# Fitting a minibinder to the helices of FliJ

A lone tyrosine sits among the leucines and methionines of our site, on a helical surface bordered by acidic side chains. It belongs to our target, the bacterial flagellar protein FliJ.

Here is the target: MAFKFRLQSVLFFRTSLEEKAQLALSREQRLLEDYRQRLQRLQDERQAMMADLEQRKQGAMAASLYALYVEGLLGMEREIAGQADTVAGQGRVVEDCRQELARRMQDRKVMDRLKEKDYRLFIAETLKREQKQSDEQAILRYGKGRM

And here is our starting minibinder, 72 residues long: GVVARALRLFRDVLRELFRLRAEEGATPEIRAAIDALVDAQFEFDEALRRSSDPRVRERAFREFERRARRAV

Modelled complex:
């Protein structure tokens, strides 16, 4: 089979762009997951500190100790808000990567469809030439002698 | 002064101990460290109540600092 797609270099280029977009998406998704895990750890820490404070309130708790716990929780809330912003920002980066990948996939798929169309045309022309060659041989055999 | 420094140190160490608790679980060692930090703060407050001498207060802060850092 001697089919050669005339735009193979374009298909290769578009496939390369799609692969780069996929790698970028995968990288940014891992970073997003890392940031989400950091946020979860901060939220777990806050919950544990809140639970400990609630337990100590059931006994005798000095007002100064209570104020220290509240100040710690407020600092932690600021850290959580900052990390939540970081997660949201990275979420937008991941969404941009997804859109880029979708565009590159569509561009490659256009070339795939063109290649399929060209292959069908090639097969049709090949069959047409083989039928013509078969007809010419039959004519030559007929002109030389009856088989 | 020593009061402000002690407040910041308590906050920082308490946060670190709860971070360790979230990472490693509620072990008896971490529980004891939190209780030791709370006890150290109480004794620092008492030392400041008993004396206004700056040298005594600075020694009380250094003792609190040593105990708080040991807890982590």

Every structure we discuss is a prediction, and every effect on binding is computed from those models, not measured.

At the outset, the binder's first helix lays L7, F10, L14 and F18 across the target, while its R15 and R19 pair with target glutamates. The second helix adds V38, Q41 and some salt bridges. Each round makes a mutation in the best design so far, which we call the reference.

## The polar rim

We begin on the binder's second helix with D45E, which ranks higher than the start. The aspartate only grazes target S64, whereas the glutamate forms a hydrogen bond with it. The extra methylene probably supplies the reach. D45E joins the reference.

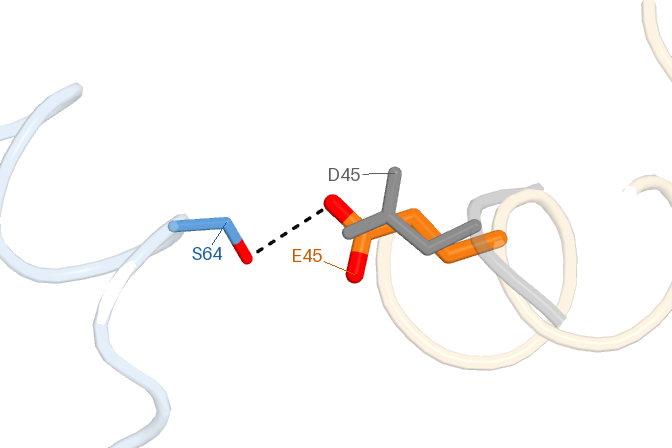
Binder D45E beside target S64, with the old side chain in gray, the new one in orange and the target residue in blue. Only one of the repeated predictions is pictured each time, with dashes for its possible hydrogen bonds; some don't hold up in repeat predictions, and the text doesn't count them.

Next comes L7K on the first helix, and it is expected to help. The leucine rests against target L68. Lysine keeps that contact and adds a salt bridge to target E71. A long side chain with a polar tip plausibly suits this boundary between nonpolar and charged surface. We carry L7K forward too.

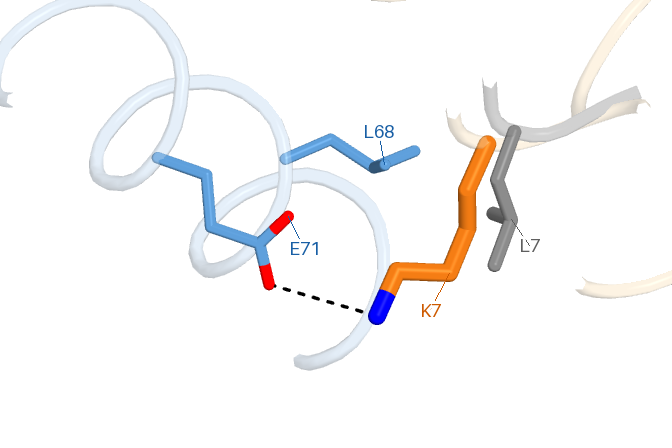
Binder L7K with target L68 and E71.

## The nonpolar face and its borders

With F10V, predicted affinity is far lower. In the reference, the binder's phenylalanine lies against target L65, L68 and Y69. The variant cannot be placed reliably, so we have no new contacts to read, but valine is presumably too short to cover that patch. F10 stays.

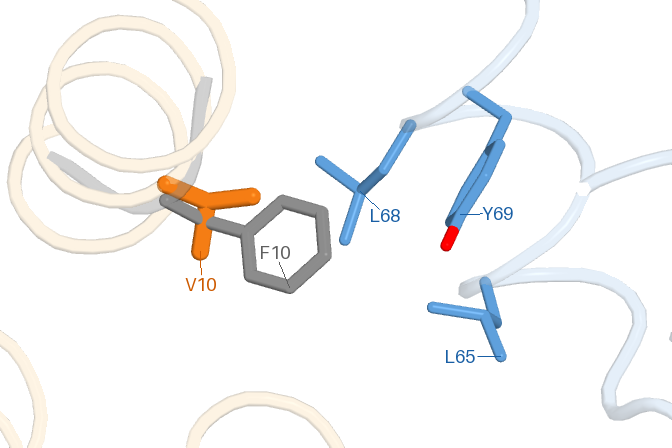
Binder F10V laid onto the earlier design's pose, with target L65, L68 and Y69.

Two turns along the helix, F18D underperforms in silico by a wide margin. The ring contacts target A48, M49 and D52, and with aspartate no dependable binding mode emerges. Losing nonpolar surface is a likely cause, perhaps compounded by bringing an acid close to target D52.

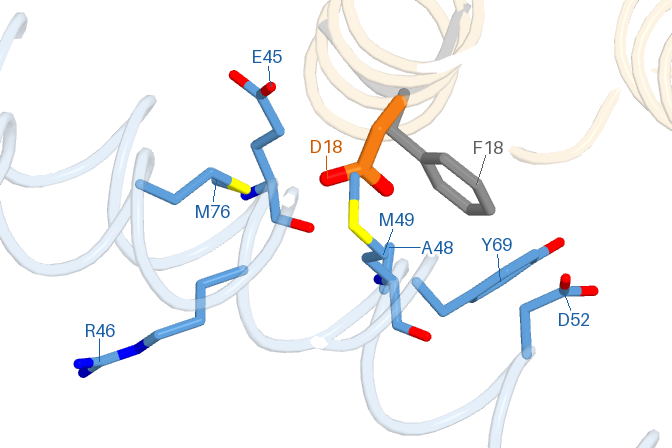
Binder F18D overlaid on the earlier pose, with target residues including A48, M49 and D52.

On the second helix, Q41S ranks lower. Glutamine leans on target L68, while serine makes no lasting contact. Notice that a polar residue can pack through its carbon stem, which may be what shortening costs us here. We keep the glutamine.

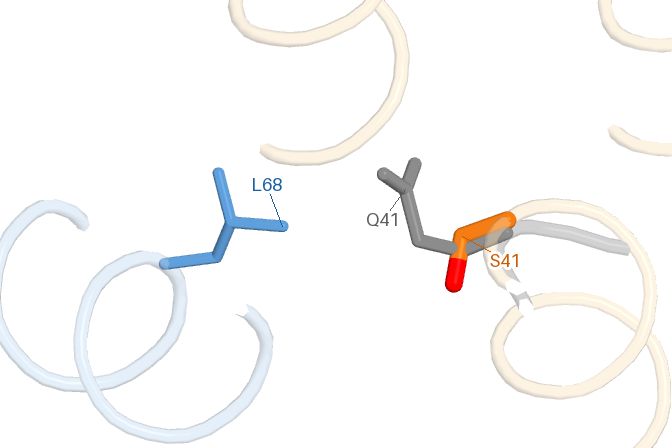
Binder Q41S with target L68.

Now we return to binder position 7 with K7Q, and predicted affinity is about unchanged. Glutamine still touches target L68, but the salt bridge to target E71 is gone. So that bridge seems dispensable, and lysine's advantage over leucine may come from a slender, polar-tipped shape that glutamine shares. The reference retains lysine.

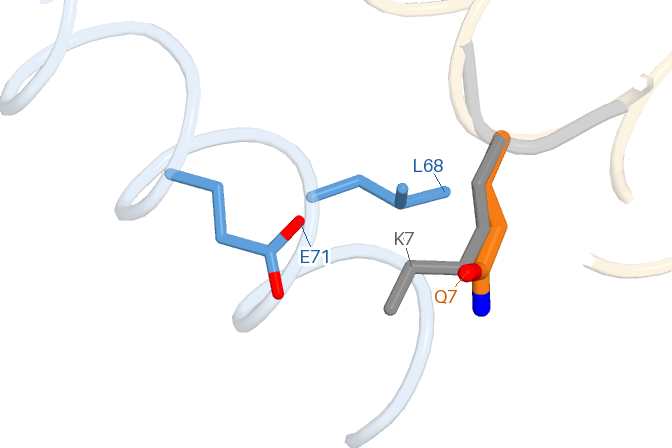
Binder K7Q with target L68 and E71.

The next round, F18E, is expected to hurt badly. The phenylalanine's packing against target A48, M49 and D52 gives way to a complex too uncertain to interpret. Glutamate is longer than aspartate, yet length apparently cannot compensate for a charged group where the ring used to be.

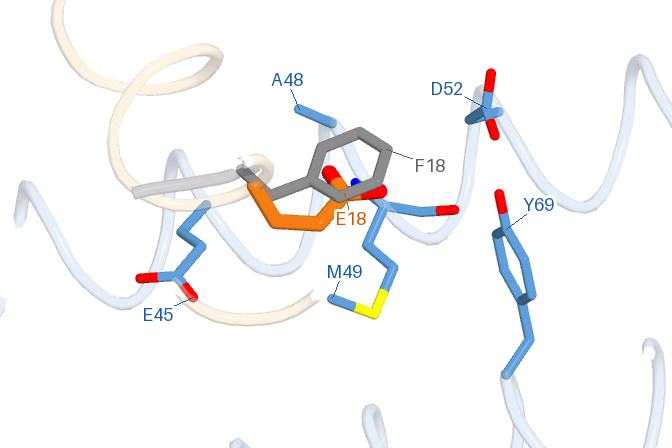
Binder F18E laid onto the earlier pose, with target E45, A48, M49, D52 and Y69.

R31S, on the second helix, ranks level with the reference and is not adopted. This arginine pairs with target D52 in the starting model, but in the current reference it merely brushes target Q55. Serine has no regular partner, so there seems to be little to lose.

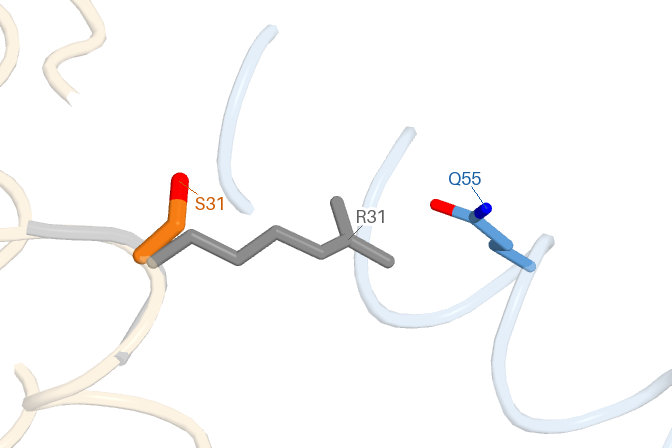
Binder R31S with target Q55.

## Around the target's M49, and the scaffold behind the interface

F18M outperforms the reference in silico. Methionine meets the same target residues as phenylalanine: A48, M49 and D52. Nearby, binder R21 now settles against target D52 and forms a salt bridge with it. One reading is that a flexible nonpolar chain preserves the packing while leaving room for the arginine. F18M enters the reference.

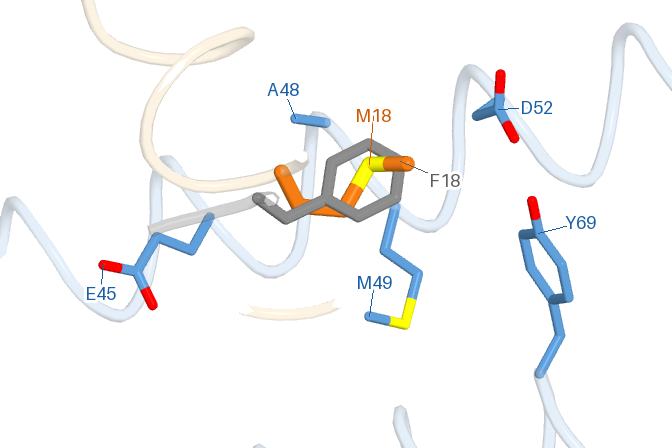
Binder F18M among target E45, A48, M49, D52 and Y69.

Over on the third helix, F64Y leaves the ranking essentially where it is. Neither ring has a persistent contact with FliJ. Elsewhere, binder F10 picks up target Y69 and binder I34 picks up target D52, with no evident benefit. We leave this mutation behind.

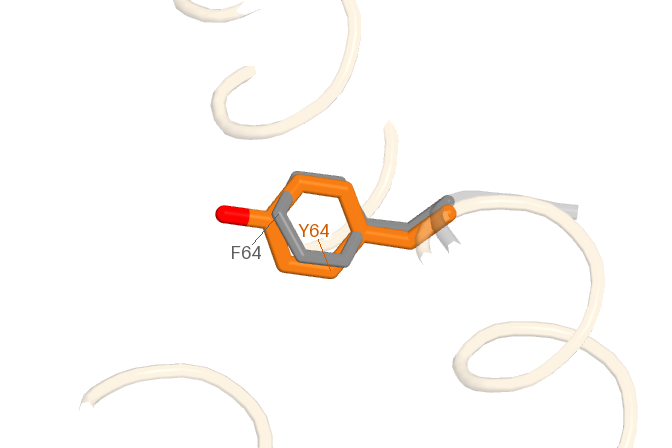
Binder F64Y, with no target residue close enough to draw.

With M18N, the design ranks far lower. Asparagine still touches target A48 and M49, but loses methionine's contact with target D52. Since asparagine is neutral, charge repulsion cannot explain all the losses at this position. What it shares with aspartate and glutamate is polarity, which suggests that this spot needs nonpolar surface.

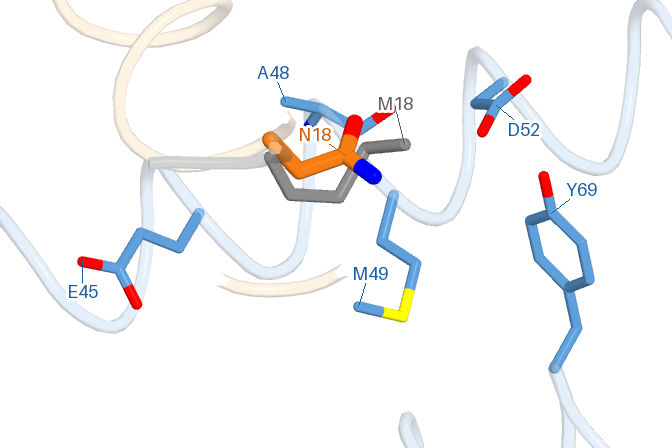
Binder M18N with target E45, A48, M49, D52 and Y69.

At the same position, M18W gives lower predicted affinity. Tryptophan keeps target M49 and D52, hydrogen-bonds to the latter, and extends to target Y69, G72 and M76, while binder I34 also reaches target D52. But the contact with target A48 goes, binder L14 leaves target M49, and binder R21 loses its salt bridge. The bulky ring appears to gain its contacts at its neighbours' expense. Methionine stays.

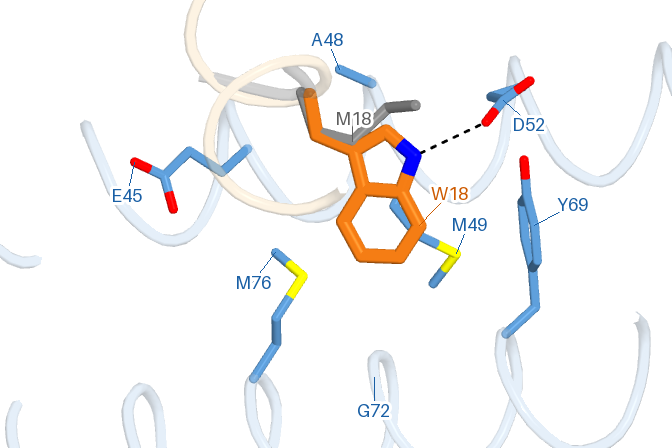
Binder M18W with target residues including M49, D52, Y69, G72 and M76.

L20V makes no appreciable difference in silico, and the reference stands. Although this position is on the binder's first helix, neither leucine nor valine engages the target consistently, which probably explains the indifference.

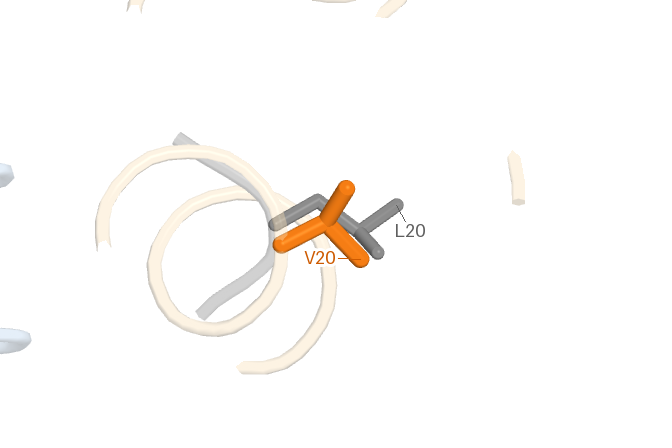
Binder L20V, with no target residue near enough to show.

Then we have L14F, which is expected to hurt. Both side chains sit against target M49 and Y69, so the contacts alone do not explain the drop. The larger ring may simply fit less comfortably. We keep leucine.

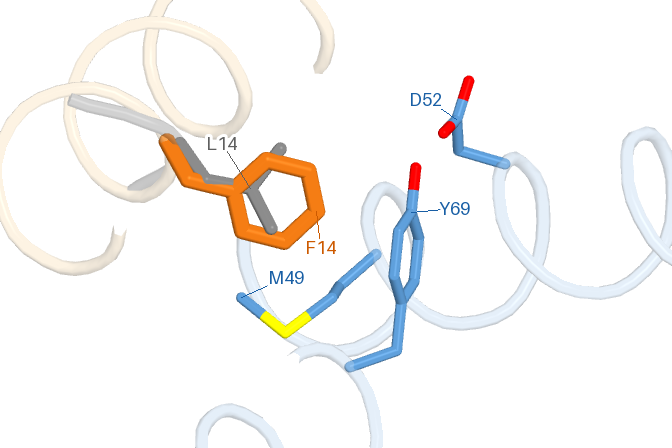
Binder L14F with target M49, D52 and Y69.

L37F, on the second helix, ranks alongside the reference. Neither residue holds a contact with the target. Binder F10 gains a contact with target Y69, but that brings no clear advantage, and the mutation is set aside.

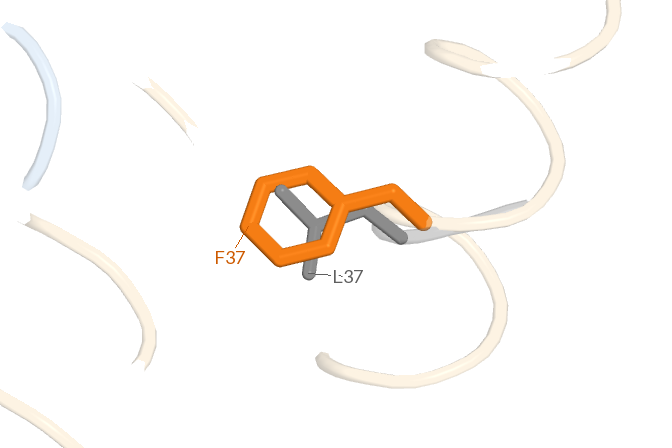
Binder L37F, with no target residue within drawing range.

In a binder loop, D53N leaves predicted affinity about the same. Removing a negative charge might seem useful against an acidic site, but neither side chain has a stable target partner. Binder I34 again comes to rest on target D52, to no apparent effect. The reference is unchanged.

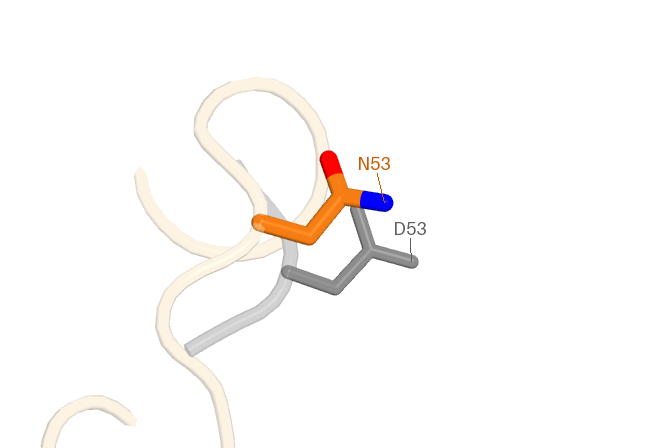
Binder D53N, with no target residue close enough to appear.

## Beside the target's D52

R21Y performs on a par with the reference in silico. Arginine lies against target A48 and D52 and forms a salt bridge with the latter. Tyrosine keeps only target A48, while binder I34 gains target D52. Either the new packing compensates or the bridge contributes little, so we should be wary of crediting that bridge for the effect of F18M. Arginine remains.

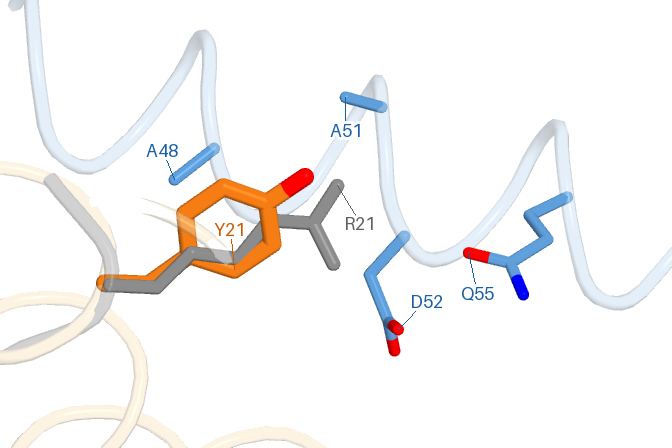
Binder R21Y with target A48, A51, D52 and Q55.

L14H is expected neither to help nor to hurt. Histidine preserves leucine's packing against target M49 and Y69 and adds hydrogen bonds to target D52 and Y69. Those bonds may just repay the cost of taking a polar ring out of water and fitting it here, a compensation that phenylalanine's ring lacks. The reference keeps leucine.

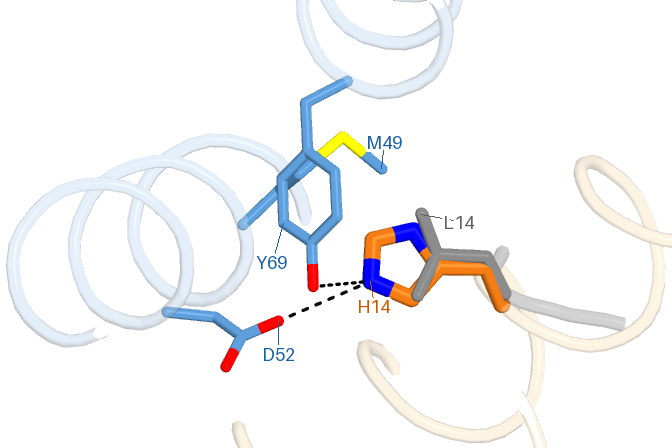
Binder L14H with target M49, D52 and Y69.

## The whole interface

The best design overall is D45E + L7K + F18M. It ranks far higher than the start, and its interface is predicted with moderate confidence.

Here is its sequence: GVVARAKRLFRDVLRELMRLRAEEGATPEIRAAIDALVDAQFEFEEALRRSSDPRVRERAFREFERRARRAV

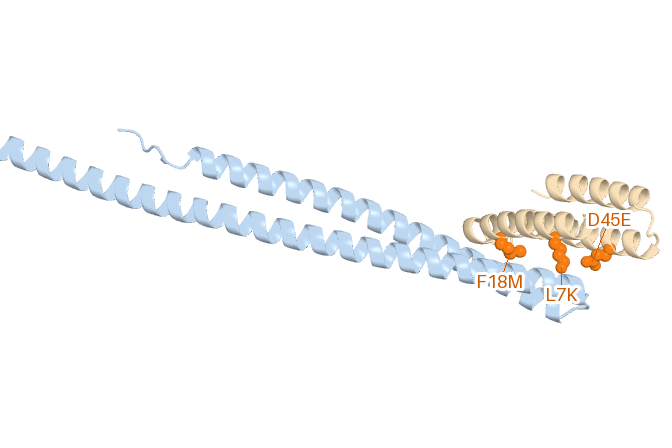
The final complex, with the target in pale blue, the binder in pale orange and the side chains of D45E + L7K + F18M as orange spheres.

So what does FliJ want from a binder? The predictions favor a largely nonpolar stripe on the binder's first helix. That means phenylalanine at position 10 against target L65 and L68, leucine or histidine at 14 against target M49 and Y69, and methionine at 18 against target A48, M49 and D52.

Around that stripe, they favor polar side chains with reach: lysine or glutamine at binder position 7, glutamine at 41 against target L68, and glutamate at 45 for target S64. The model also pairs binder R11 with target E71, binder R15 with target E45 and E79, and binder D35 with target R56, though no round tests those pairs. Binder positions 20, 21, 31, 37, 53 and 64 each tolerate the one substitution tried.

The models argue against shrinking binder positions 10 and 41, and against the bulk of phenylalanine at 14 or tryptophan at 18. Along with valine at 10, the heaviest predicted penalties come from acidic or small polar side chains at 18.